The starting design is a 92-residue helical minibinder that lays its first helix across the helices of its target, a lysozyme inhibitor LprI-like N-terminal domain-containing protein from Enterococcus columbae.

Target: MDLLQAADAEYQQWDQLLNQIYTSLMQLLPTDKAQQLKQEEINWINEKENKANAIYNQQNNGSLNRLEAMNSRISSTKERCYALIQQYM

Starting binder: MEDDEERAYFVAVLKVLKRMRKIEKLSDEKKNELIDAFYEEAEESGLLEEFEELVDEDDDLATIVVKGLRFFAKVDFGKFLYFFRKLEKALQ

A model of the two together, with the target as the first chain:
Amino acid sequence: MDLLQAADAEYQQWDQLLNQIYTSLMQLLPTDKAQQLKQEEINWINEKENKANAIYNQQNNGSLNRLEAMNSRISSTKERCYALIQQYM
Amino acid sequence: MEDDEERAYFVAVLKVLKRMRKIEKLSDEKKNELIDAFYEEAEESGLLEEFEELVDEDDDLATIVVKGLRFFAKVDFGKFLYFFRKLEKALQ
């Protein structure tokens, strides 16, 4: 398995874990807090993808840019897991 | 690997998260029993200062139970399993 395939698999695992945390919190929280979390998550997704896309769109279009963009998604997703736990648990 | 350990930690935290409503409904006696066990184990392990830094003075008892489980999930997964099973028995 090449480095990009490994990074994509790792990202999928972290993304799945984050989605389970998010879904559990949406069910746990009162309606007003759940709406705040939903908007925060939409904003966070946009920020994560904007950061990754900036890395991907650098002039050298080799697989290194794709790998570094995926590593950015992994790092952002781990950080979000920590942030949700810190804030809501 | 560090990444595998991080994922195991978050899997443990997710197990706790799914029980949070049931933890809130435990009697104060059962919550205090778990909390006392956390403090005793943290002290015996030389981790009392670290555990006390996690607990805020205005935390309710349910919050402290959750923080204790999260603490041990991070520092000693075997102790997390022990306390999580103790929690599940209390929830029956």
């Amino acid at each position: 398995m090449d480095l990009l395939q490994a990074a994509d698999a790792e990202y999928q695992q972290w993304d799945q874990l984050l989605n389970q945390i998010y879904t559990s919190l949406m069910q746990l929280l009162p309606t007003d807090k759940a709406q705040q979390l939903k908007q925060e998550e939409i904003n966070w997704i946009n920020e994560k993808e904007n950061k990754a896309n900036a890395i991907y769109n650098q002039q050298n279009n080799g697989s290194l840019n794709r790998l570094e963009a995926m590593n950015s998604r992994i790092s952002s997703t781990k950080e979000r897991c920590y942030a949700l736990i810190q804030q809501y648990m | 690997m560090e990444d595998d350990e991080e994922r195991a930690y978050f899997v443990a935290v997710l197990k706790v998260l799914k029980r949070m409503r049931k933890i809130e409904k435990l009697s104060d006696e059962k919550k205090n029993e778990l909390i006392d066990a956390f403090y005793e184990e943290a002290e015996e392990s030389g981790l009392l200062e670290e555990f006390e830094e996690l607990v805020d003075e205005d935390d309710d008892l349910a919050t402290i139970v959750v923080k204790g489980l999260r603490f041990f999930a991070k520092v000693d997964f075997g102790k997390f399993l022990y306390f999580f099973r103790k929690l599940e028995k209390a929830l029956q």

Every structure and binding effect here is a computed estimate, not a measurement.

At one end of helix 1, binder Asp3 and Glu6 form salt bridges with target Lys78. Binder Phe10, Val13, Leu14 and Leu17 then cover a largely hydrophobic strip running from target Trp14 to Met89, while binder Val66 and Arg70 reach over from helix 4. Each mutant is made from, and compared with, the best design so far, called the parent sequence.

Problem: How would Val11 to Ile and Leu17 to Val change the interaction?

Solution: They are predicted to weaken it greatly. In the parent, binder Val11 grazes target Leu17, while binder Leu17 nestles among target Ile21, Ser24, Leu25 and Met89. Valine may be too short for that hollow, but the mutant cannot be placed reliably.

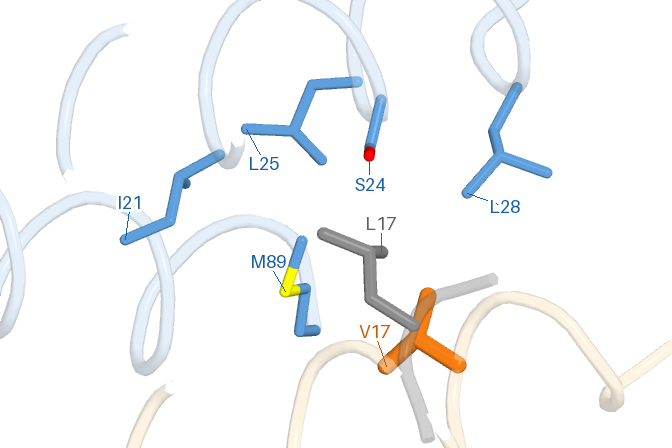
Binder Leu17 to Val near target Ile21, Leu25 and Met89, with the old side chain gray, the new one orange and target residues blue. Each close-up shows one of several predicted models, with close polar atoms joined by dashes; the text follows the consensus of the predictions, so the two can differ.

Problem: Is the mutant with Tyr9 to Phe and Arg21 to Glu predicted to be the better binder?

Solution: No, it is predicted to be far worse. Phe9 rests more fully against target Tyr82, but Glu21 loses arginine's hydrogen bonds to the backbone of target Gln27 and Leu28. Glutamate cannot donate such bonds, a plausible cause.

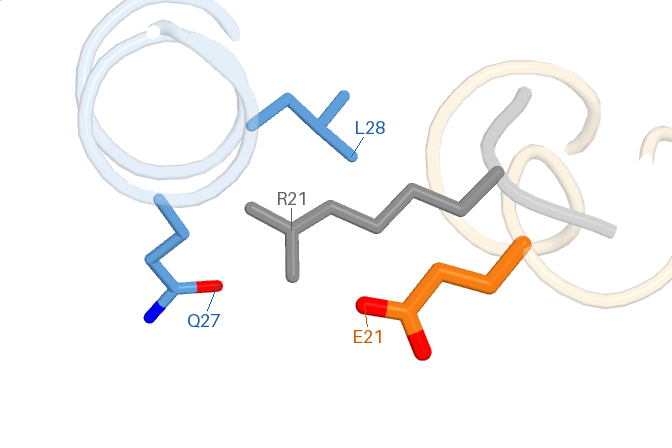
Binder Arg21 to Glu beside target Gln27 and Leu28.

Problem: A colleague thinks Val13 to Ile with Met20 to Leu binds more poorly than the parent. Does the prediction agree?

Solution: Yes, predicted binding is weaker. Ile13 still meets target Ile85 and Met89, but Leu20 lets go of target Leu28 and Met89, and helix 4 loses contacts too. Either edit could be responsible.

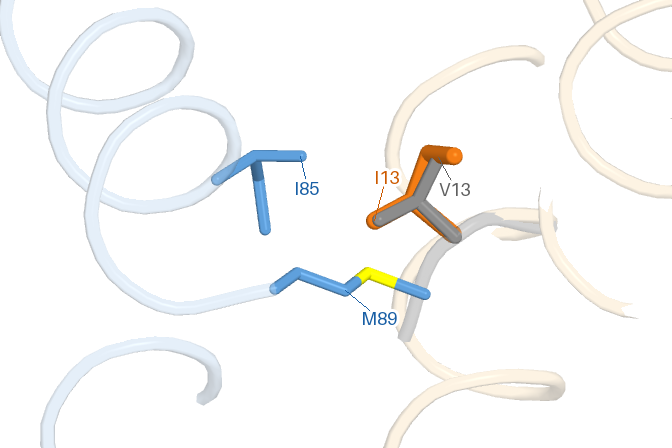
Binder Val13 to Ile beside target Ile85 and Met89.

Problem: Would Arg7 to Leu with Leu17 to Tyr bind better or worse than the parent?

Solution: Much worse, by prediction. No dependable binding arrangement emerges. Binder Arg7 originally hydrogen-bonds to target Gln13, which leucine cannot do, and tyrosine may be too bulky for the hollow by target Ile21 and Leu25.

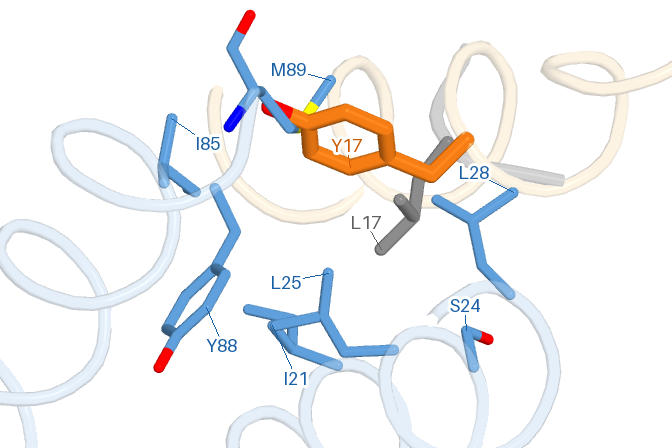
Binder Leu17 to Tyr, overlaid on the parent's pose, near target Ile21, Leu25 and Met89.

Problem: True or false: Val13 to Ile with Leu14 to Pro would favor binding.

Solution: False; binding is expected to suffer badly. Binder Leu14 normally lies against target Gln20 and Ile21. The mutant's placement is uncertain, but proline, lacking a backbone amide hydrogen, probably disrupts the main binding helix.

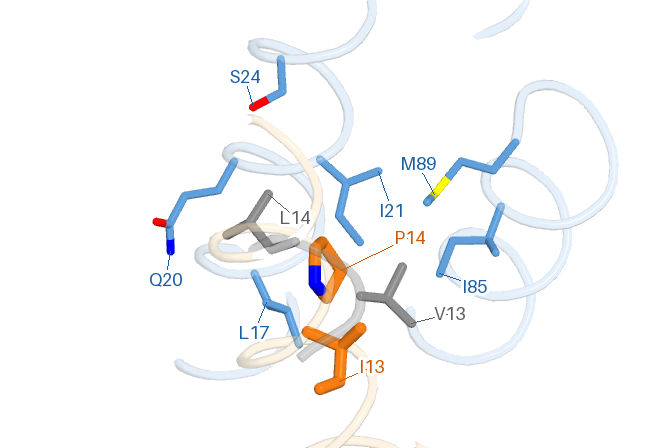
Binder Leu14 to Pro and Val13 to Ile, overlaid on the parent's pose, near target Gln20, Ile21 and Ile85.

Problem: How would Phe10 to Leu and Met20 to Ala change the interaction?

Solution: Predicted binding stays about the same, and the parent is kept. Leu10 retains target Trp14, Leu17, Tyr82 and Ile85 but misses Cys81, while Ala20 makes no lasting contact. Binder Leu17 also loses contacts, perhaps offset by gains at binder Asp3 and Leu14.

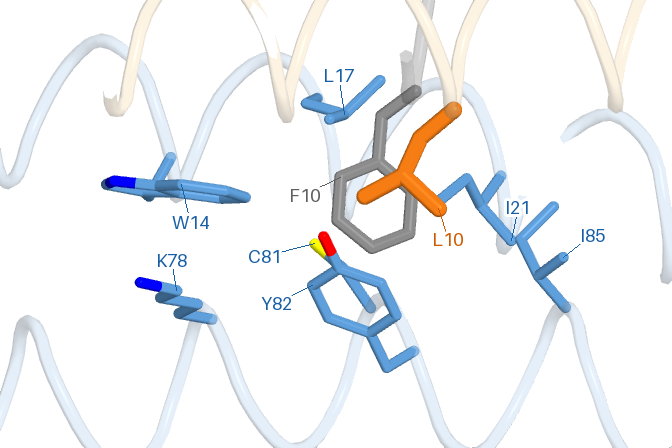
Binder Phe10 to Leu among target Trp14, Cys81, Tyr82 and Ile85.

Problem: Do Arg7 to Met and Tyr9 to Arg give a better predicted binder?

Solution: No, it is predicted to be worse. Met7 trades the hydrogen bond to target Gln13 for contact with target Leu17, and Arg9 loses tyrosine's light touch on target Tyr82. Their effects cannot be separated.

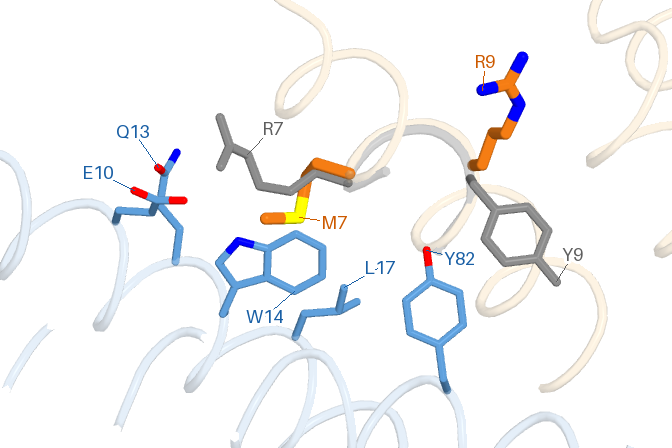
Binder Arg7 to Met and Tyr9 to Arg near target Gln13, Trp14, Leu17 and Tyr82.

Problem: Would Leu14 to Lys with Arg70 to Tyr bind more poorly, as a colleague suggests, or not?

Solution: Yes, computed binding is far poorer. In the parent, binder Leu14 covers target Ile21, and binder Arg70 leans on target Ile85 and Met89. Burying lysine's charge may be costly, though the mutant yields no trustworthy complex to inspect.

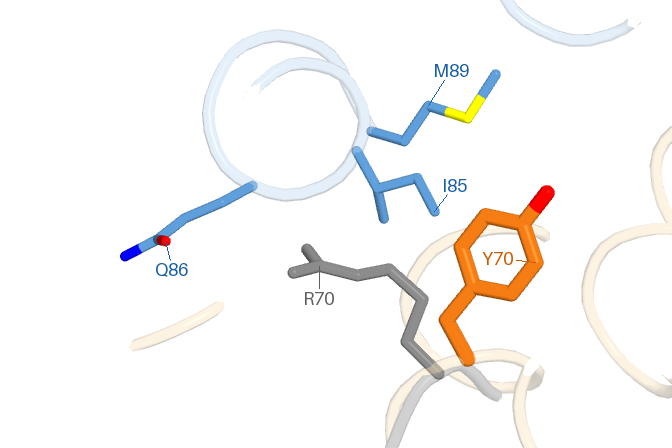
Binder Arg70 to Tyr near target Ile85, Gln86 and Met89.

Problem: Would Arg7 to Phe with Leu81 to Lys bind better or worse than the parent?

Solution: It is predicted to bind better, and both edits enter the parent sequence. Phe7 gives up the hydrogen bond but stays against target Gln13 and Trp14 and adds target Leu17. Methionine reaches the same residues, so any advantage may lie in the ring's fit. Binder Lys81, on helix 5, makes no stable target contact but could help indirectly.

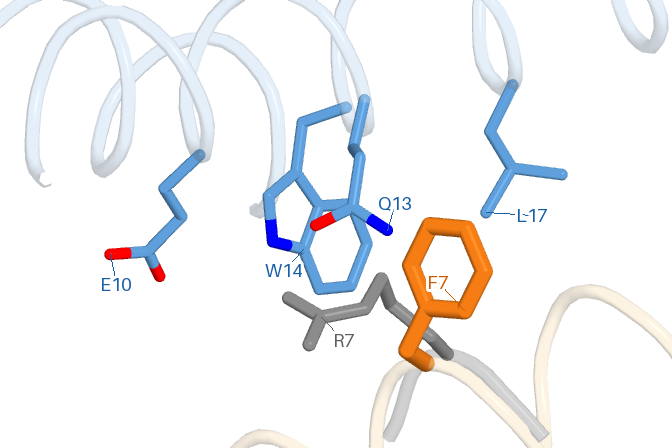
Binder Arg7 to Phe beside target Gln13, Trp14 and Leu17.

Problem: True or false: Leu54 to Glu with Val66 to Leu would favor binding.

Solution: True, according to the prediction, and both edits carry forward. Binder Val66 only brushes target Met89 in the parent, whereas the longer leucine settles against it. Glu54, on helix 3, stays off the target. Along helix 1, Phe10 gains target Ile21, Val11 engages target Leu17, and Lys18 hydrogen-bonds to target Gln20, although binder Val16, Leu17 and Met20 shed contacts. The benefit may come from this overall resettling.

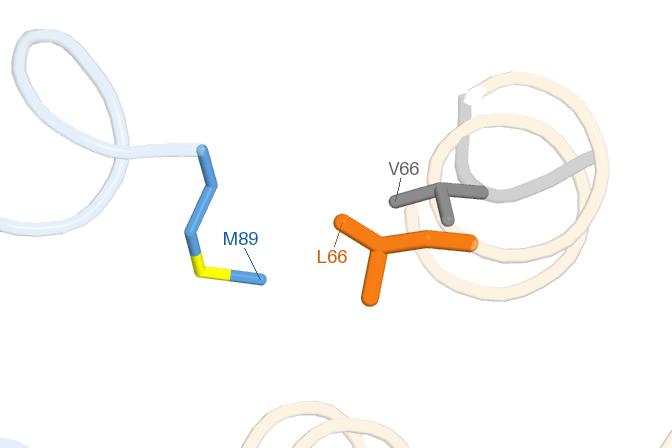
Binder Val66 to Leu beside target Met89.

Problem: How would Val13 to Ala and Leu47 to Glu change the interaction?

Solution: They are expected to weaken it sharply. Ala13 keeps target Ile85, but both it and binder Leu66 lose target Met89, suggesting alanine is too small. Binder position 47, on helix 3, has no regular target contact, though a charge there might disturb the fold.

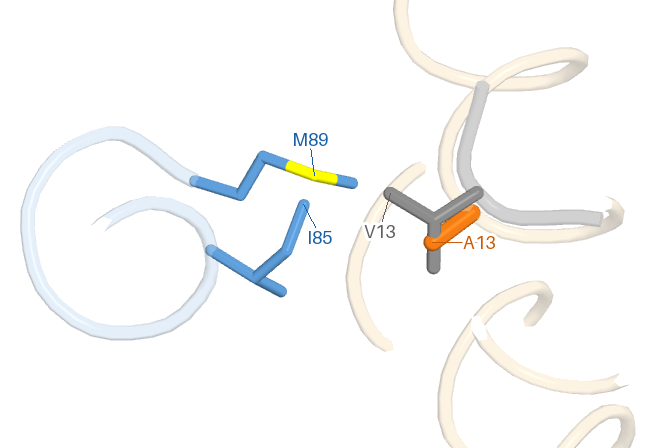
Binder Val13 to Ala beside target Ile85 and Met89.

Problem: Is the mutant with Leu14 to Phe and Met20 to Phe predicted to bind better?

Solution: No, it is predicted to be much worse. Phe20 still touches target Leu28, but Phe14 loses target Ile21, and binder Lys18 no longer hydrogen-bonds to target Gln20. A rigid ring may fit poorly at position 14.

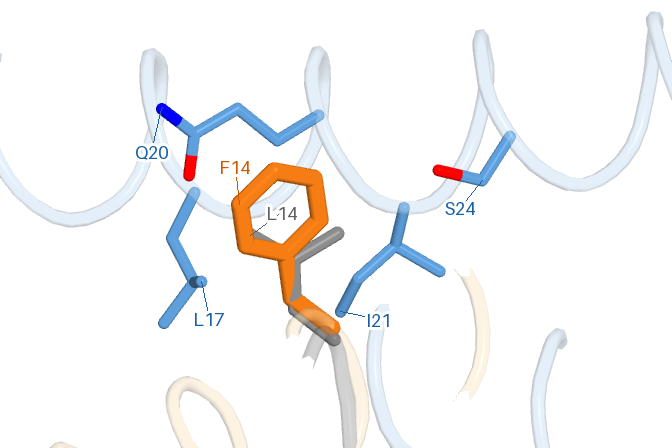
Binder Leu14 to Phe near target Gln20, Ile21 and Ser24.

Problem: A colleague expects Val13 to Ala with Met20 to Ala to trail the parent. Is that so?

Solution: Yes, modelled binding falls steeply. Ala20 preserves contact with target Leu28, while binder positions 13 and 66 again lose target Met89. Binder Val16 and Arg70 pick up that methionine, apparently without compensating.

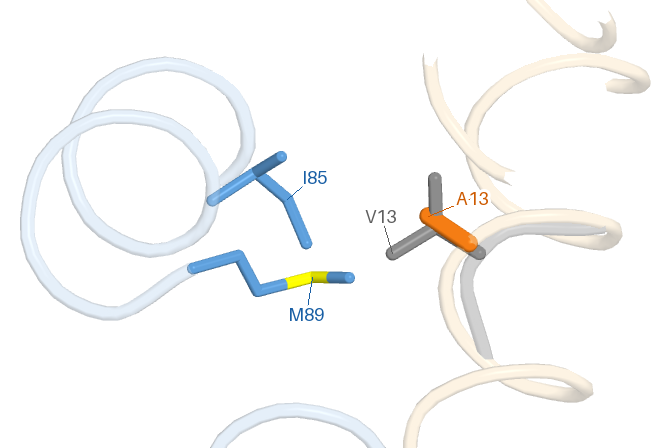
Binder Val13 to Ala with target Ile85 and Met89.

Problem: Would Phe10 to Leu with Glu41 to Met bind better or worse than the parent?

Solution: Worse, by prediction. Leu10 falls short of target Ile21 and Ile85, and binder Glu6 loses its salt bridge to target Lys78. Met41, on helix 2, stays off the interface. Leucine is tolerated in the earlier mutant, so the ring may matter more in this parent, or Met41 may carry a cost.

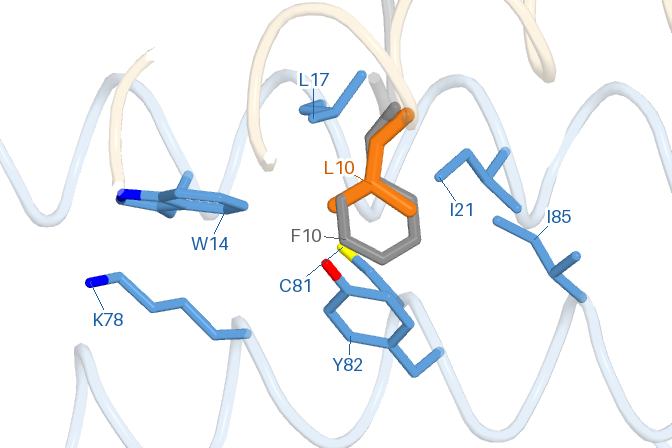
Binder Phe10 to Leu among target Trp14, Ile21, Tyr82 and Ile85.

Problem: True or false: Ala8 to Gly with Val13 to Ala would favor binding.

Solution: False; predicted binding is far weaker. Ala13 keeps both target Ile85 and Met89 this time, so its contacts alone do not explain the drop. Binder Lys18 loses its hydrogen bond, binder Arg70 leaves target Ile85, and Gly8, though off the interface, may loosen helix 1.

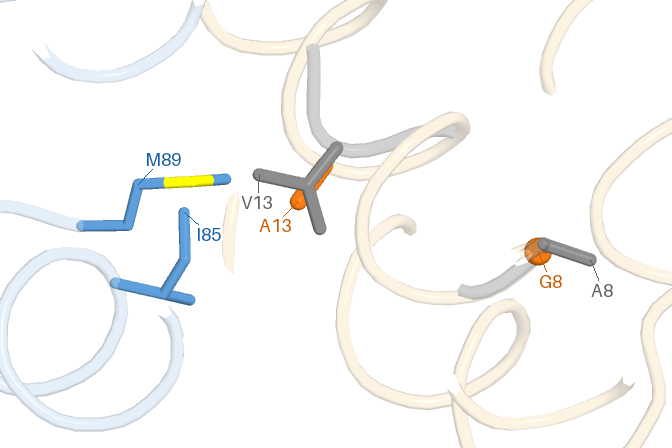
Binder Val13 to Ala and Ala8 to Gly, with target Ile85 and Met89.

Problem: How would Val13 to Asn and Leu17 to Ile change the interaction?

Solution: They are predicted to weaken it severely. Asn13 still meets target Ile85 and Met89, but its polar amide probably suits them poorly. Binder Ile17, branched differently from leucine, keeps target Met89 and loses Ser24 and Leu25.

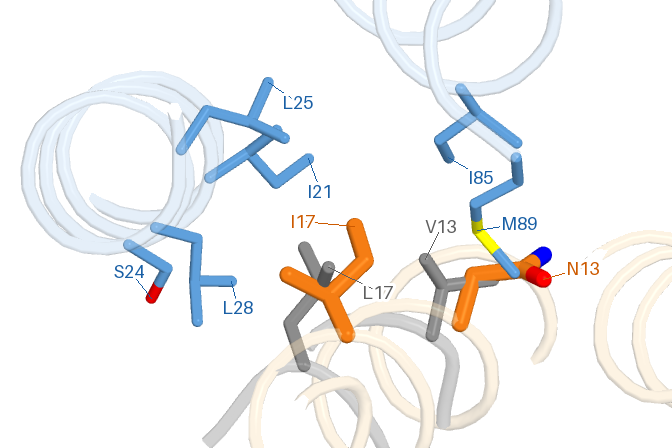
Binder Leu17 to Ile and Val13 to Asn near target Ser24, Leu25, Ile85 and Met89.

The best design carries Arg7 to Phe, Leu54 to Glu, Val66 to Leu and Leu81 to Lys. It is predicted to bind far better than the start, with a confidently modelled interface.

Final binder: MEDDEEFAYFVAVLKVLKRMRKIEKLSDEKKNELIDAFYEEAEESGLLEEFEEEVDEDDDLATIVLKGLRFFAKVDFGKFKYFFRKLEKALQ

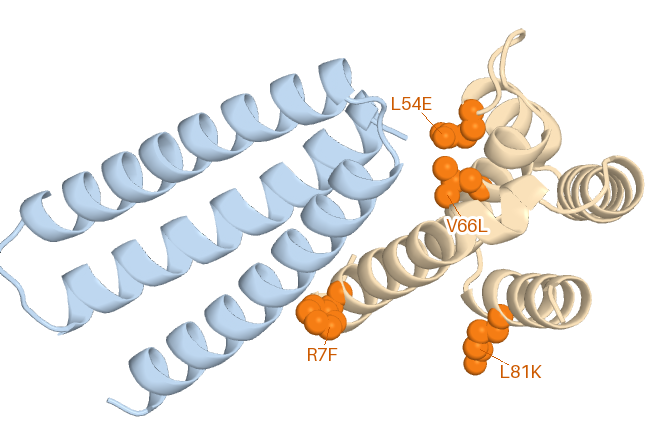
The final complex, with the target pale blue, the binder pale orange and side chains that differ from the start as orange spheres.

The predictions favor an intact first helix with a closely fitted hydrophobic face. Binder Phe7 and Phe10 cover the area around target Trp14 and Leu17, binder Val13 meets target Ile85 and Met89, and binder Leu14 and Leu17 span target Gln20 to Leu25. From helix 4, Leu66 adds contact with target Met89. Polar residues secure the edges: binder Asp3 and Glu6 pair with target Lys78, binder Lys18 with target Gln20, and binder Arg21 with the backbone of target Gln27.

Because the edits come in pairs, lessons about single positions remain inferences. Binder position 20 can accept alanine in at least one setting, but every mutant altering Val13, Leu14 or Leu17 fares worse, even with another hydrophobic residue. The predictions favor keeping those shapes, and avoiding proline in helix 1, polar or charged groups in the middle of its binding face, and an acid in place of Arg21.